Minibinder design against an AAA+ ATPase domain-containing protein

The target was an AAA+ ATPase domain-containing protein from Eubacteriales.

Target sequence: MNLIFCGCSGSGKTTAIRRILQELHEPIYGFWTEKLAPDLDGCSPVYIHGYREPLCFDHLIGTCKNRQAEKFPEVFDSVGTTYLTDIPKGSLVVMDEIGCMESEAKEFINAIFRILDGDYRVIAAVRDKSTPLLDAVRTHHKSVCLTPESFCCQDLVSILR

Starting minibinder sequence: NIAEKLKKYLMMNMALINQSNREQMEKNMAGVKIEDGGKLHPLKILSKKEEKLSKTETALTFYVLLGGKKLSISFFRDKGELTRIEVKEASS

The two are predicted to dock like this:
Amino acid sequence: MNLIFCGCSGSGKTTAIRRILQELHEPIYGFWTEKLAPDLDGCSPVYIHGYREPLCFDHLIGTCKNRQAEKFPEVFDSVGTTYLTDIPKGSLVVMDEIGCMESEAKEFINAIFRILDGDYRVIAAVRDKSTPLLDAVRTHHKSVCLTPESFCCQDLVSILR
Amino acid sequence: NIAEKLKKYLMMNMALINQSNREQMEKNMAGVKIEDGGKLHPLKILSKKEEKLSKTETALTFYVLLGGKKLSISFFRDKGELTRIEVKEASS
């Protein structure tokens, strides 16, 4: 089952996922993307990381400045893909957030769909935008789309156990 | 030039550098690899030095080997906030 948190930026998707994970006491797999506050030049770097993994220079997946983004699909394909491989069947896999920055990262996108198709319990946050990737994630036959306001955390925890 | 490429790489990571403690800085610096001339050059840390420049100002300097060149990389902070990154070539 794929639980897909849909909604606009700032709708509390990451906070909702964190609250659910606090109630689950098992190994957690998958990836997170984290955008930092702008630096002195007004540039906001975006990093990919694993569960509770420290941020690393070479995990930089893009930068945002003046509403424009520079993307590094090669980092998604190398580093990002490692978070989605060699995962035991039935594991809990988090993907926060599937967005637009990875659009040219073919190996990473393939790995996302191997997880969605596979024998896993998936929690994903999906950016509120219509693209081939994002539409395919939301309309996947195992996907159930939710908003952070539309669920009880304890009900979702019970479903995932 | 590889020193300028290194400085650009560090500037792209400036927000992460600003929030990093000493242990995280050392780990991240040890993993640096810079492309130059179609080759990927790993950065090798030779030594490091931390200095108090004033009551509120510090400098953390890494002395490194990169692409056969000896460089110094200094991260300046005032009241814990990153203020300047400096990359210098050492004479051979």

All structures and binding outcomes here were computed predictions, and none was measured experimentally.

Round 1 swapped L to I at position 10, in the binder's first helix. Where this swap was made, predicted affinity fell far below that of the starting design, the first incumbent. L10 had only grazed target F57, yet the variant could not be placed reliably on the target. So slight a contact did not explain the loss, although a beta-branched side chain may have suited the helix less well.

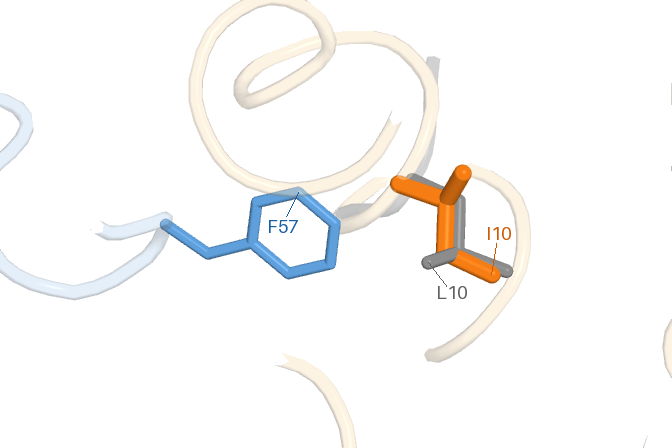
L to I at position 10, overlaid on the earlier pose near target F57, with the old side chain gray, the new one orange and the target blue. Here and below, any dashes link polar atoms that lie close in one sampled model; the text follows the consensus of the predictions, so the two can differ.

Round 2 swapped N to I at position 13, L to F at 16 and Q to E at 19. These mutations severely compromised predicted affinity. In the incumbent, N13 hydrogen-bonded to target Y47 and lay against F57, L16 nestled among target L36, Y47, L55, C56 and F57, and Q19 rested on target L36. The variant had no dependable binding mode, and the swaps' separate effects were unresolved.

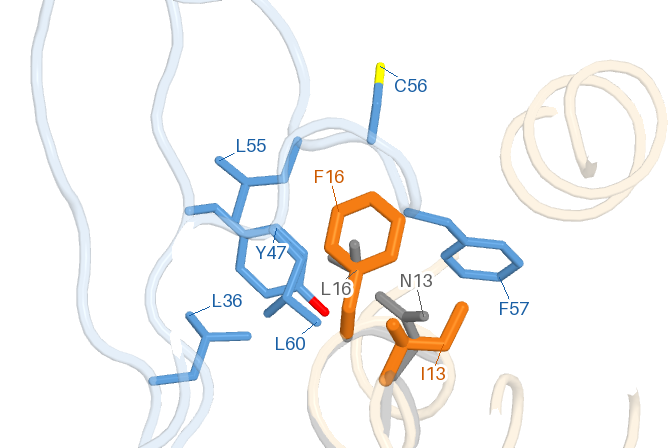
L to F at position 16 and N to I at 13, overlaid on the earlier pose near target L36, Y47 and F57.

Round 3 swapped M to Q at position 11. This variant was a stronger predicted binder than the incumbent and replaced it. Binder M11 had brushed target D39 and D41, while Q11 brushed only D39. The contacts offered little explanation, but a polar amide may have suited this acidic loop better than methionine.

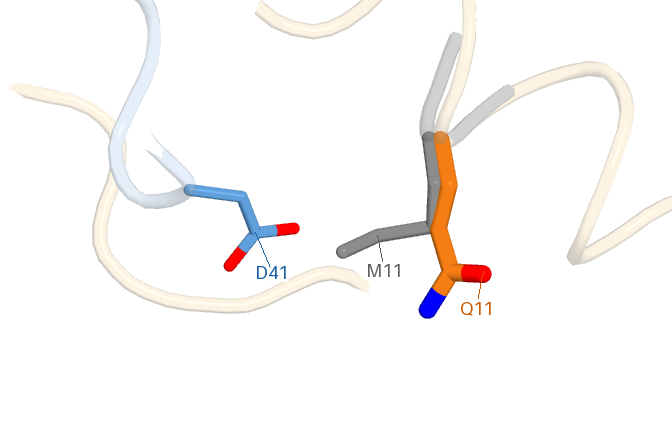
M to Q at position 11, beside target D41.

Round 4 swapped M to R at position 14, which likely made the binder looser in the model, and the incumbent stayed. Binder M14 had leaned on target D39, whereas R14 hardly reached it. Despite the opposite charges no salt bridge appeared, so packing was apparently lost for nothing in return.

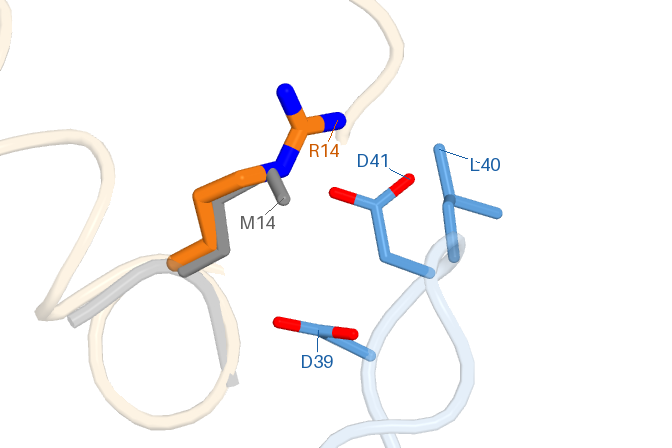
M to R at position 14, with target D39, L40 and D41.

Round 5 swapped Y to E at position 9, A to P at 15 and I to V at 17. With these swaps, predicted affinity dropped sharply. Binder Y9 had rested on target F57, but E9 found no lasting partner. V17 kept its contact with target F57, and P15 kept target L36 and P45 while adding D39, which binder M14 lost. Lost aromatic packing and a proline within the helix were both plausible causes.

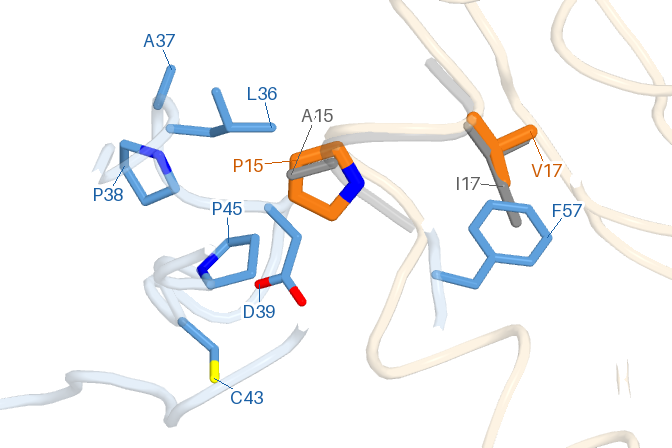
A to P at position 15 and I to V at 17, with target L36, D39, P45 and F57.

Round 6 swapped N to Y at position 13. The mutation cost a great deal of predicted affinity. Binder N13 had engaged target Y47 and F57, whereas the tyrosine variant had no trustworthy placement. The long phenolic side chain was perhaps too large for the space.

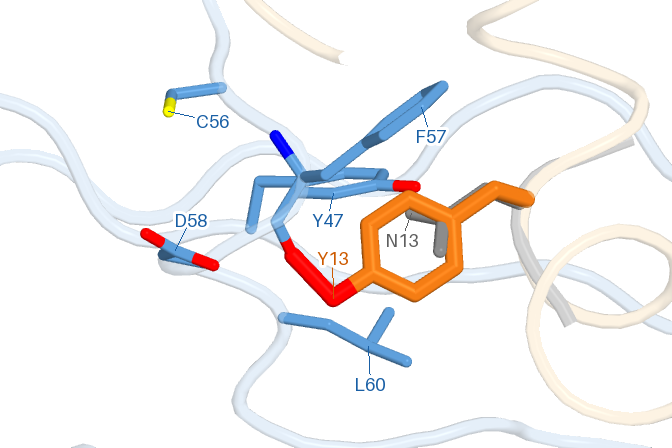
N to Y at position 13, with target Y47, F57 and L60.

Round 7 swapped A to V at position 15, I to Y at 17 and Q to V at 19. The variant was predicted to bind far more weakly than the incumbent. A15 had fitted against target L36 and P45, I17 against target F57, and Q19 against target L36. Afterwards the binding mode was uncertain. Added bulk or helix-unfriendly valines could have been responsible.

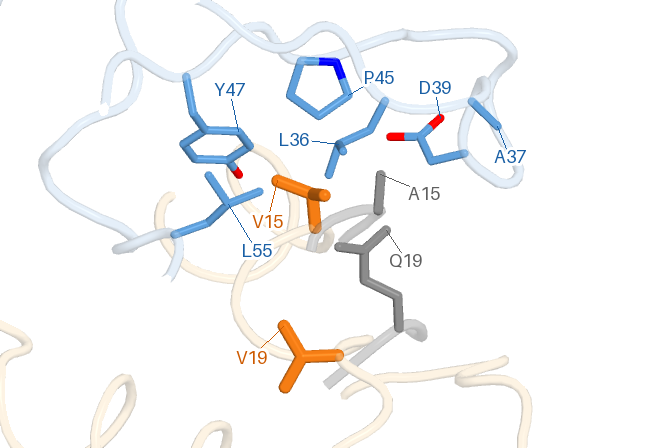
A to V at position 15 and Q to V at 19, overlaid on the earlier pose near target L36 and P45.

Round 8 swapped N to K at position 13, L to V at 16 and M to F at 25. Together they were expected to make the binder much looser. M25, in the second helix, had only skimmed target F57, while binder N13 and L16 were central to the interface. No reliable complex emerged, possibly because lysine could not reproduce the bond to target Y47 or valine underfilled the leucine's site.

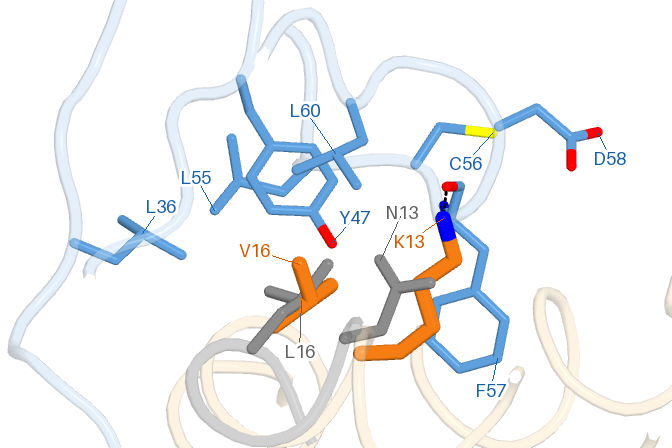
L to V at position 16 and N to K at 13, with target L36, Y47 and F57.

Round 9 swapped L to F at position 16 alone. Where this was done, computed affinity plunged. Leucine's fit among target L36, Y47, L55, C56 and F57 gave way to an uncertain placement, suggesting that the site could not take a rigid ring. This swap alone could have accounted for round 2.

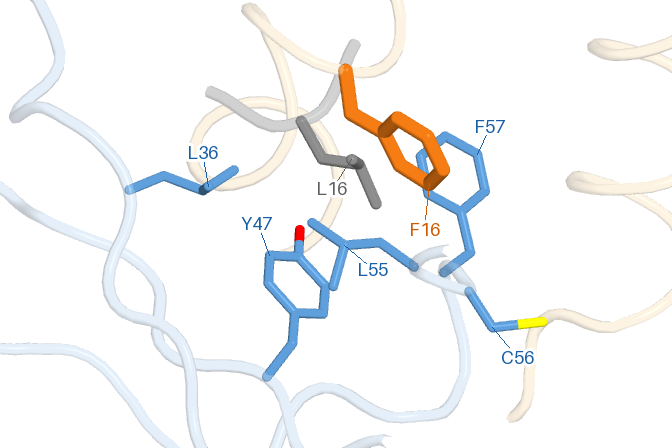
L to F at position 16, with target L36, Y47, L55, C56 and F57.

Round 10 swapped L to V at position 10, Q to F at 11 and T to N at 83, in the sixth strand. The mutations greatly reduced predicted affinity. The old residues had only lightly touched target F57, D39 and L40, respectively, which did not explain why the variant lacked a credible placement. As in round 1, beta branching at position 10 was a possible cause.

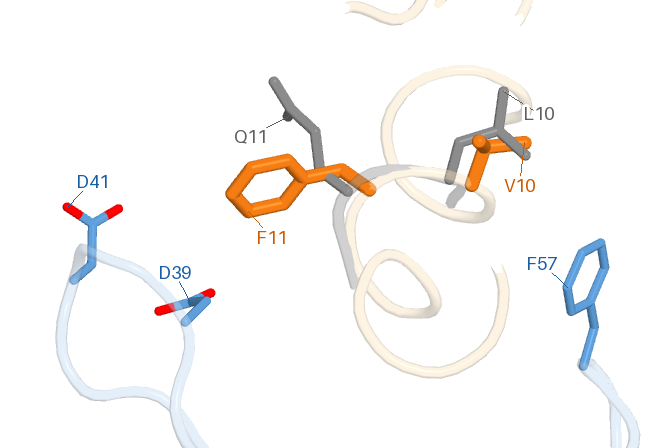
Q to F at position 11 and L to V at 10, with target D39, D41 and F57.

Round 11 swapped M to F at position 12, M to Q at 14 and L to F at 16. This variant was a far weaker predicted binder than the incumbent. M12 had lain against target L60 and M14 against target D39, but the new contacts could not be trusted. Given round 9, binder F16 was probably enough to cause the loss.

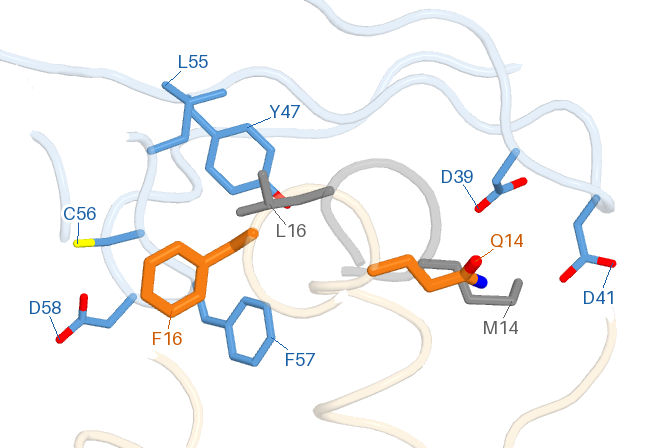
L to F at position 16 and M to Q at 14, overlaid on the earlier pose near target D39, Y47 and F57.

Round 12 swapped N to H at position 13. This likely made the binder tighter, as modelled, and the variant became the incumbent. H13 kept the hydrogen bond to target Y47 and the contact with F57, and added packing against target Y47 and L60. Its compact polar ring seemed to supply more surface than asparagine without the bulk of tyrosine.

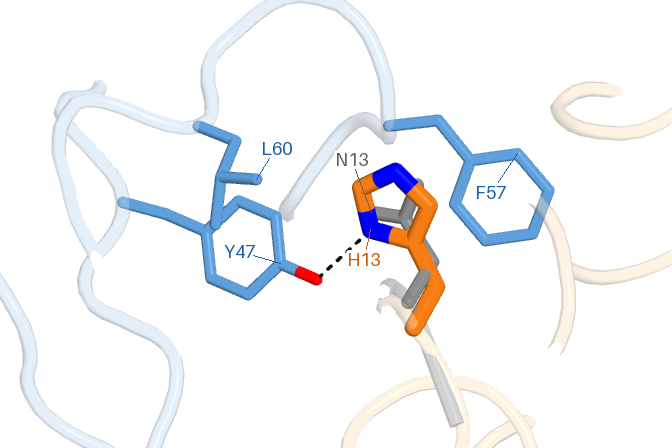
N to H at position 13, with target Y47, F57 and L60.

Round 13 swapped Q to R at position 19, G to S at 31 and H to N at 41. With these swaps, predicted affinity was roughly preserved, and the incumbent stayed. R19 traded packing on target L36 for a salt bridge to target E34, S31 grazed target F57 as well as D58, and position 41 stayed clear. Binder L10 settled onto target F57, but M14 lost target D39 and A15 lost target P45. Gains and losses may have cancelled.

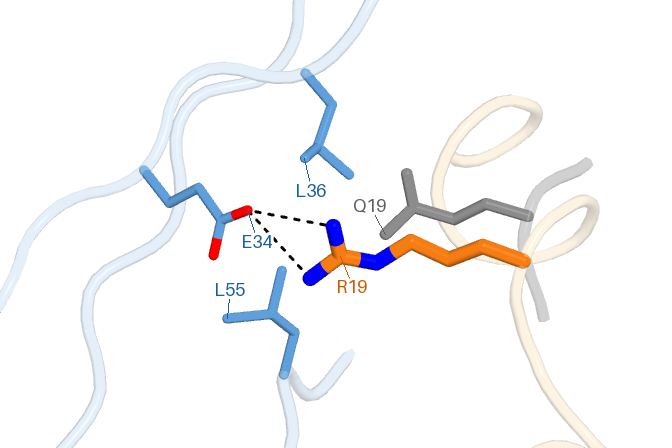
Q to R at position 19, with target E34, L36 and L55.

Round 14 swapped H to N at position 41 alone. The mutation left predicted affinity about the same and was not kept. Neither side chain at this second-strand position had lasting contact with the target.

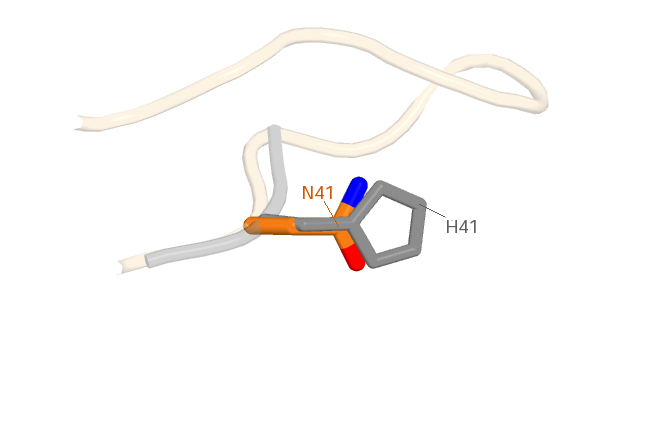
H to N at position 41, with no target residue near enough to draw.

Round 15 swapped M to Q at position 14. The variant was little different from the incumbent in predicted binding and was not adopted. Q14 retained the packing on target D39 and added hydrogen bonds to D39 and D41. These may only have repaid the cost of stripping water from the polar groups.

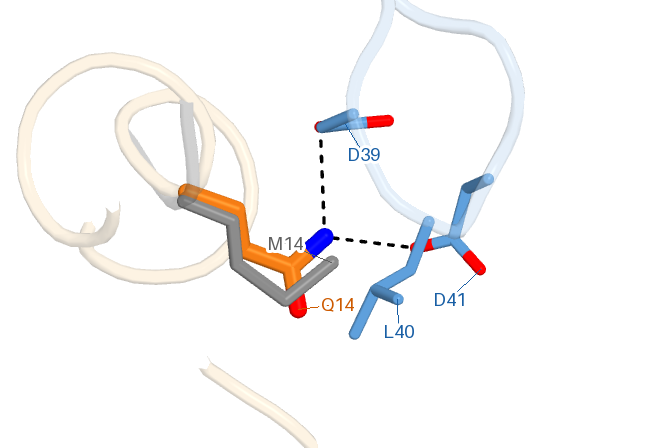
M to Q at position 14, with target D39, L40 and D41.

Round 16 swapped M to R at position 12, M to Q at 14 and S to M at 20. The set was predicted to make the binder tighter and gave a new incumbent. Where M12 had rested on target L60, R12 also reached target T63 and F72 and formed a salt bridge with E70. Q14 again bonded to target D39 and D41. In a binder loop, M20 met target F57 where serine had made no stable contact, while binder Q19 lost target L36. Since Q14 alone was neutral, the gain probably involved R12, M20 or both.

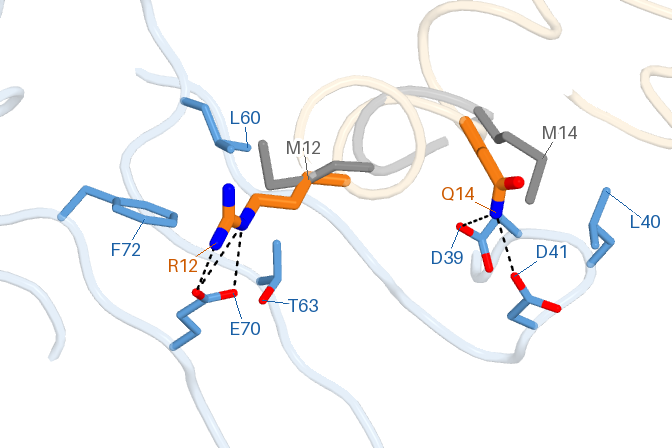
M to R at position 12 and M to Q at 14, with target D39, D41, L60, T63, E70 and F72.

Round 17 swapped G to D at position 37, H to L at 41 and E to K at 81. Where these were made, predicted affinity held about level, and the incumbent stayed. None of these loop and strand positions engaged the target steadily before or after.

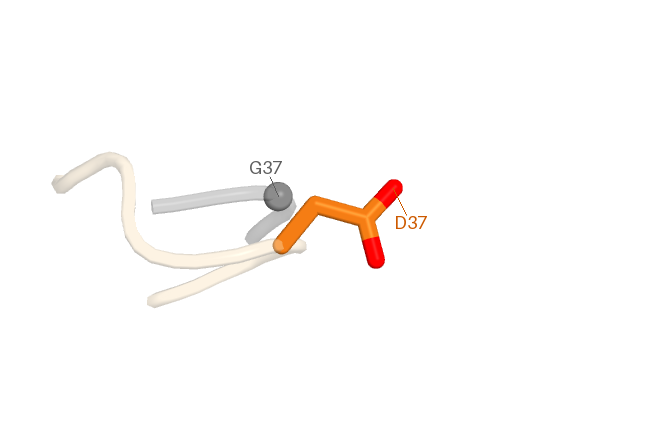
G to D at position 37, with no target residue near enough to draw.

The best design came from round 16. It carried Q11, R12, H13, Q14 and M20, had a confidently modelled interface, and was predicted to bind far better than the start.

Final sequence: NIAEKLKKYLQRHQALINQMNREQMEKNMAGVKIEDGGKLHPLKILSKKEEKLSKTETALTFYVLLGGKKLSISFFRDKGELTRIEVKEASS

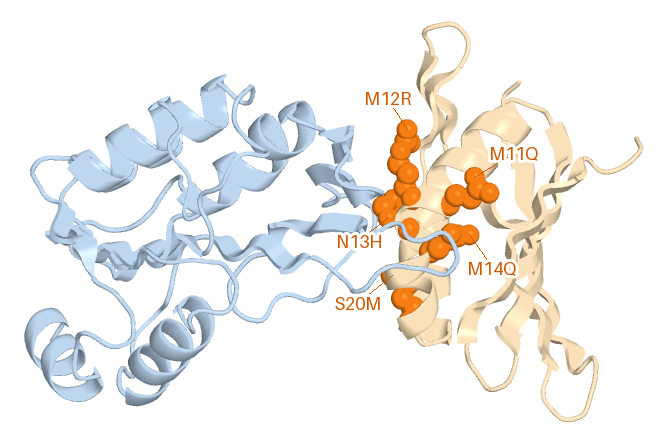
The final complex, with the target pale blue, the binder pale orange and side chains that differ from the start as orange spheres.

Overall, the predictions favored a binder that surrounded target F57, here with Y9, H13, L16, I17, M20, N28 and V32, with N28 also hydrogen-bonding to that residue's backbone. The first helix carried most of the interface. It did best with leucine at 16, a compact ring able to hydrogen-bond to target Y47 at 13, and a polar amide at 11. Alanine at 15 fitted against target L36 and P45, though it was never changed alone. Arginine at 12, reaching target E70, and methionine at 20 were favored as part of a set, while position 14 accepted methionine or glutamine.

The predictions disfavored phenylalanine at binder position 16, tyrosine at 13, isoleucine at 10 and, less severely, arginine at 14. Proline or valine at 15 and glutamate at 9 were suspect, but appeared only in combinations. Swaps away from the interface, at 37, 41 and 81, brought no predicted benefit.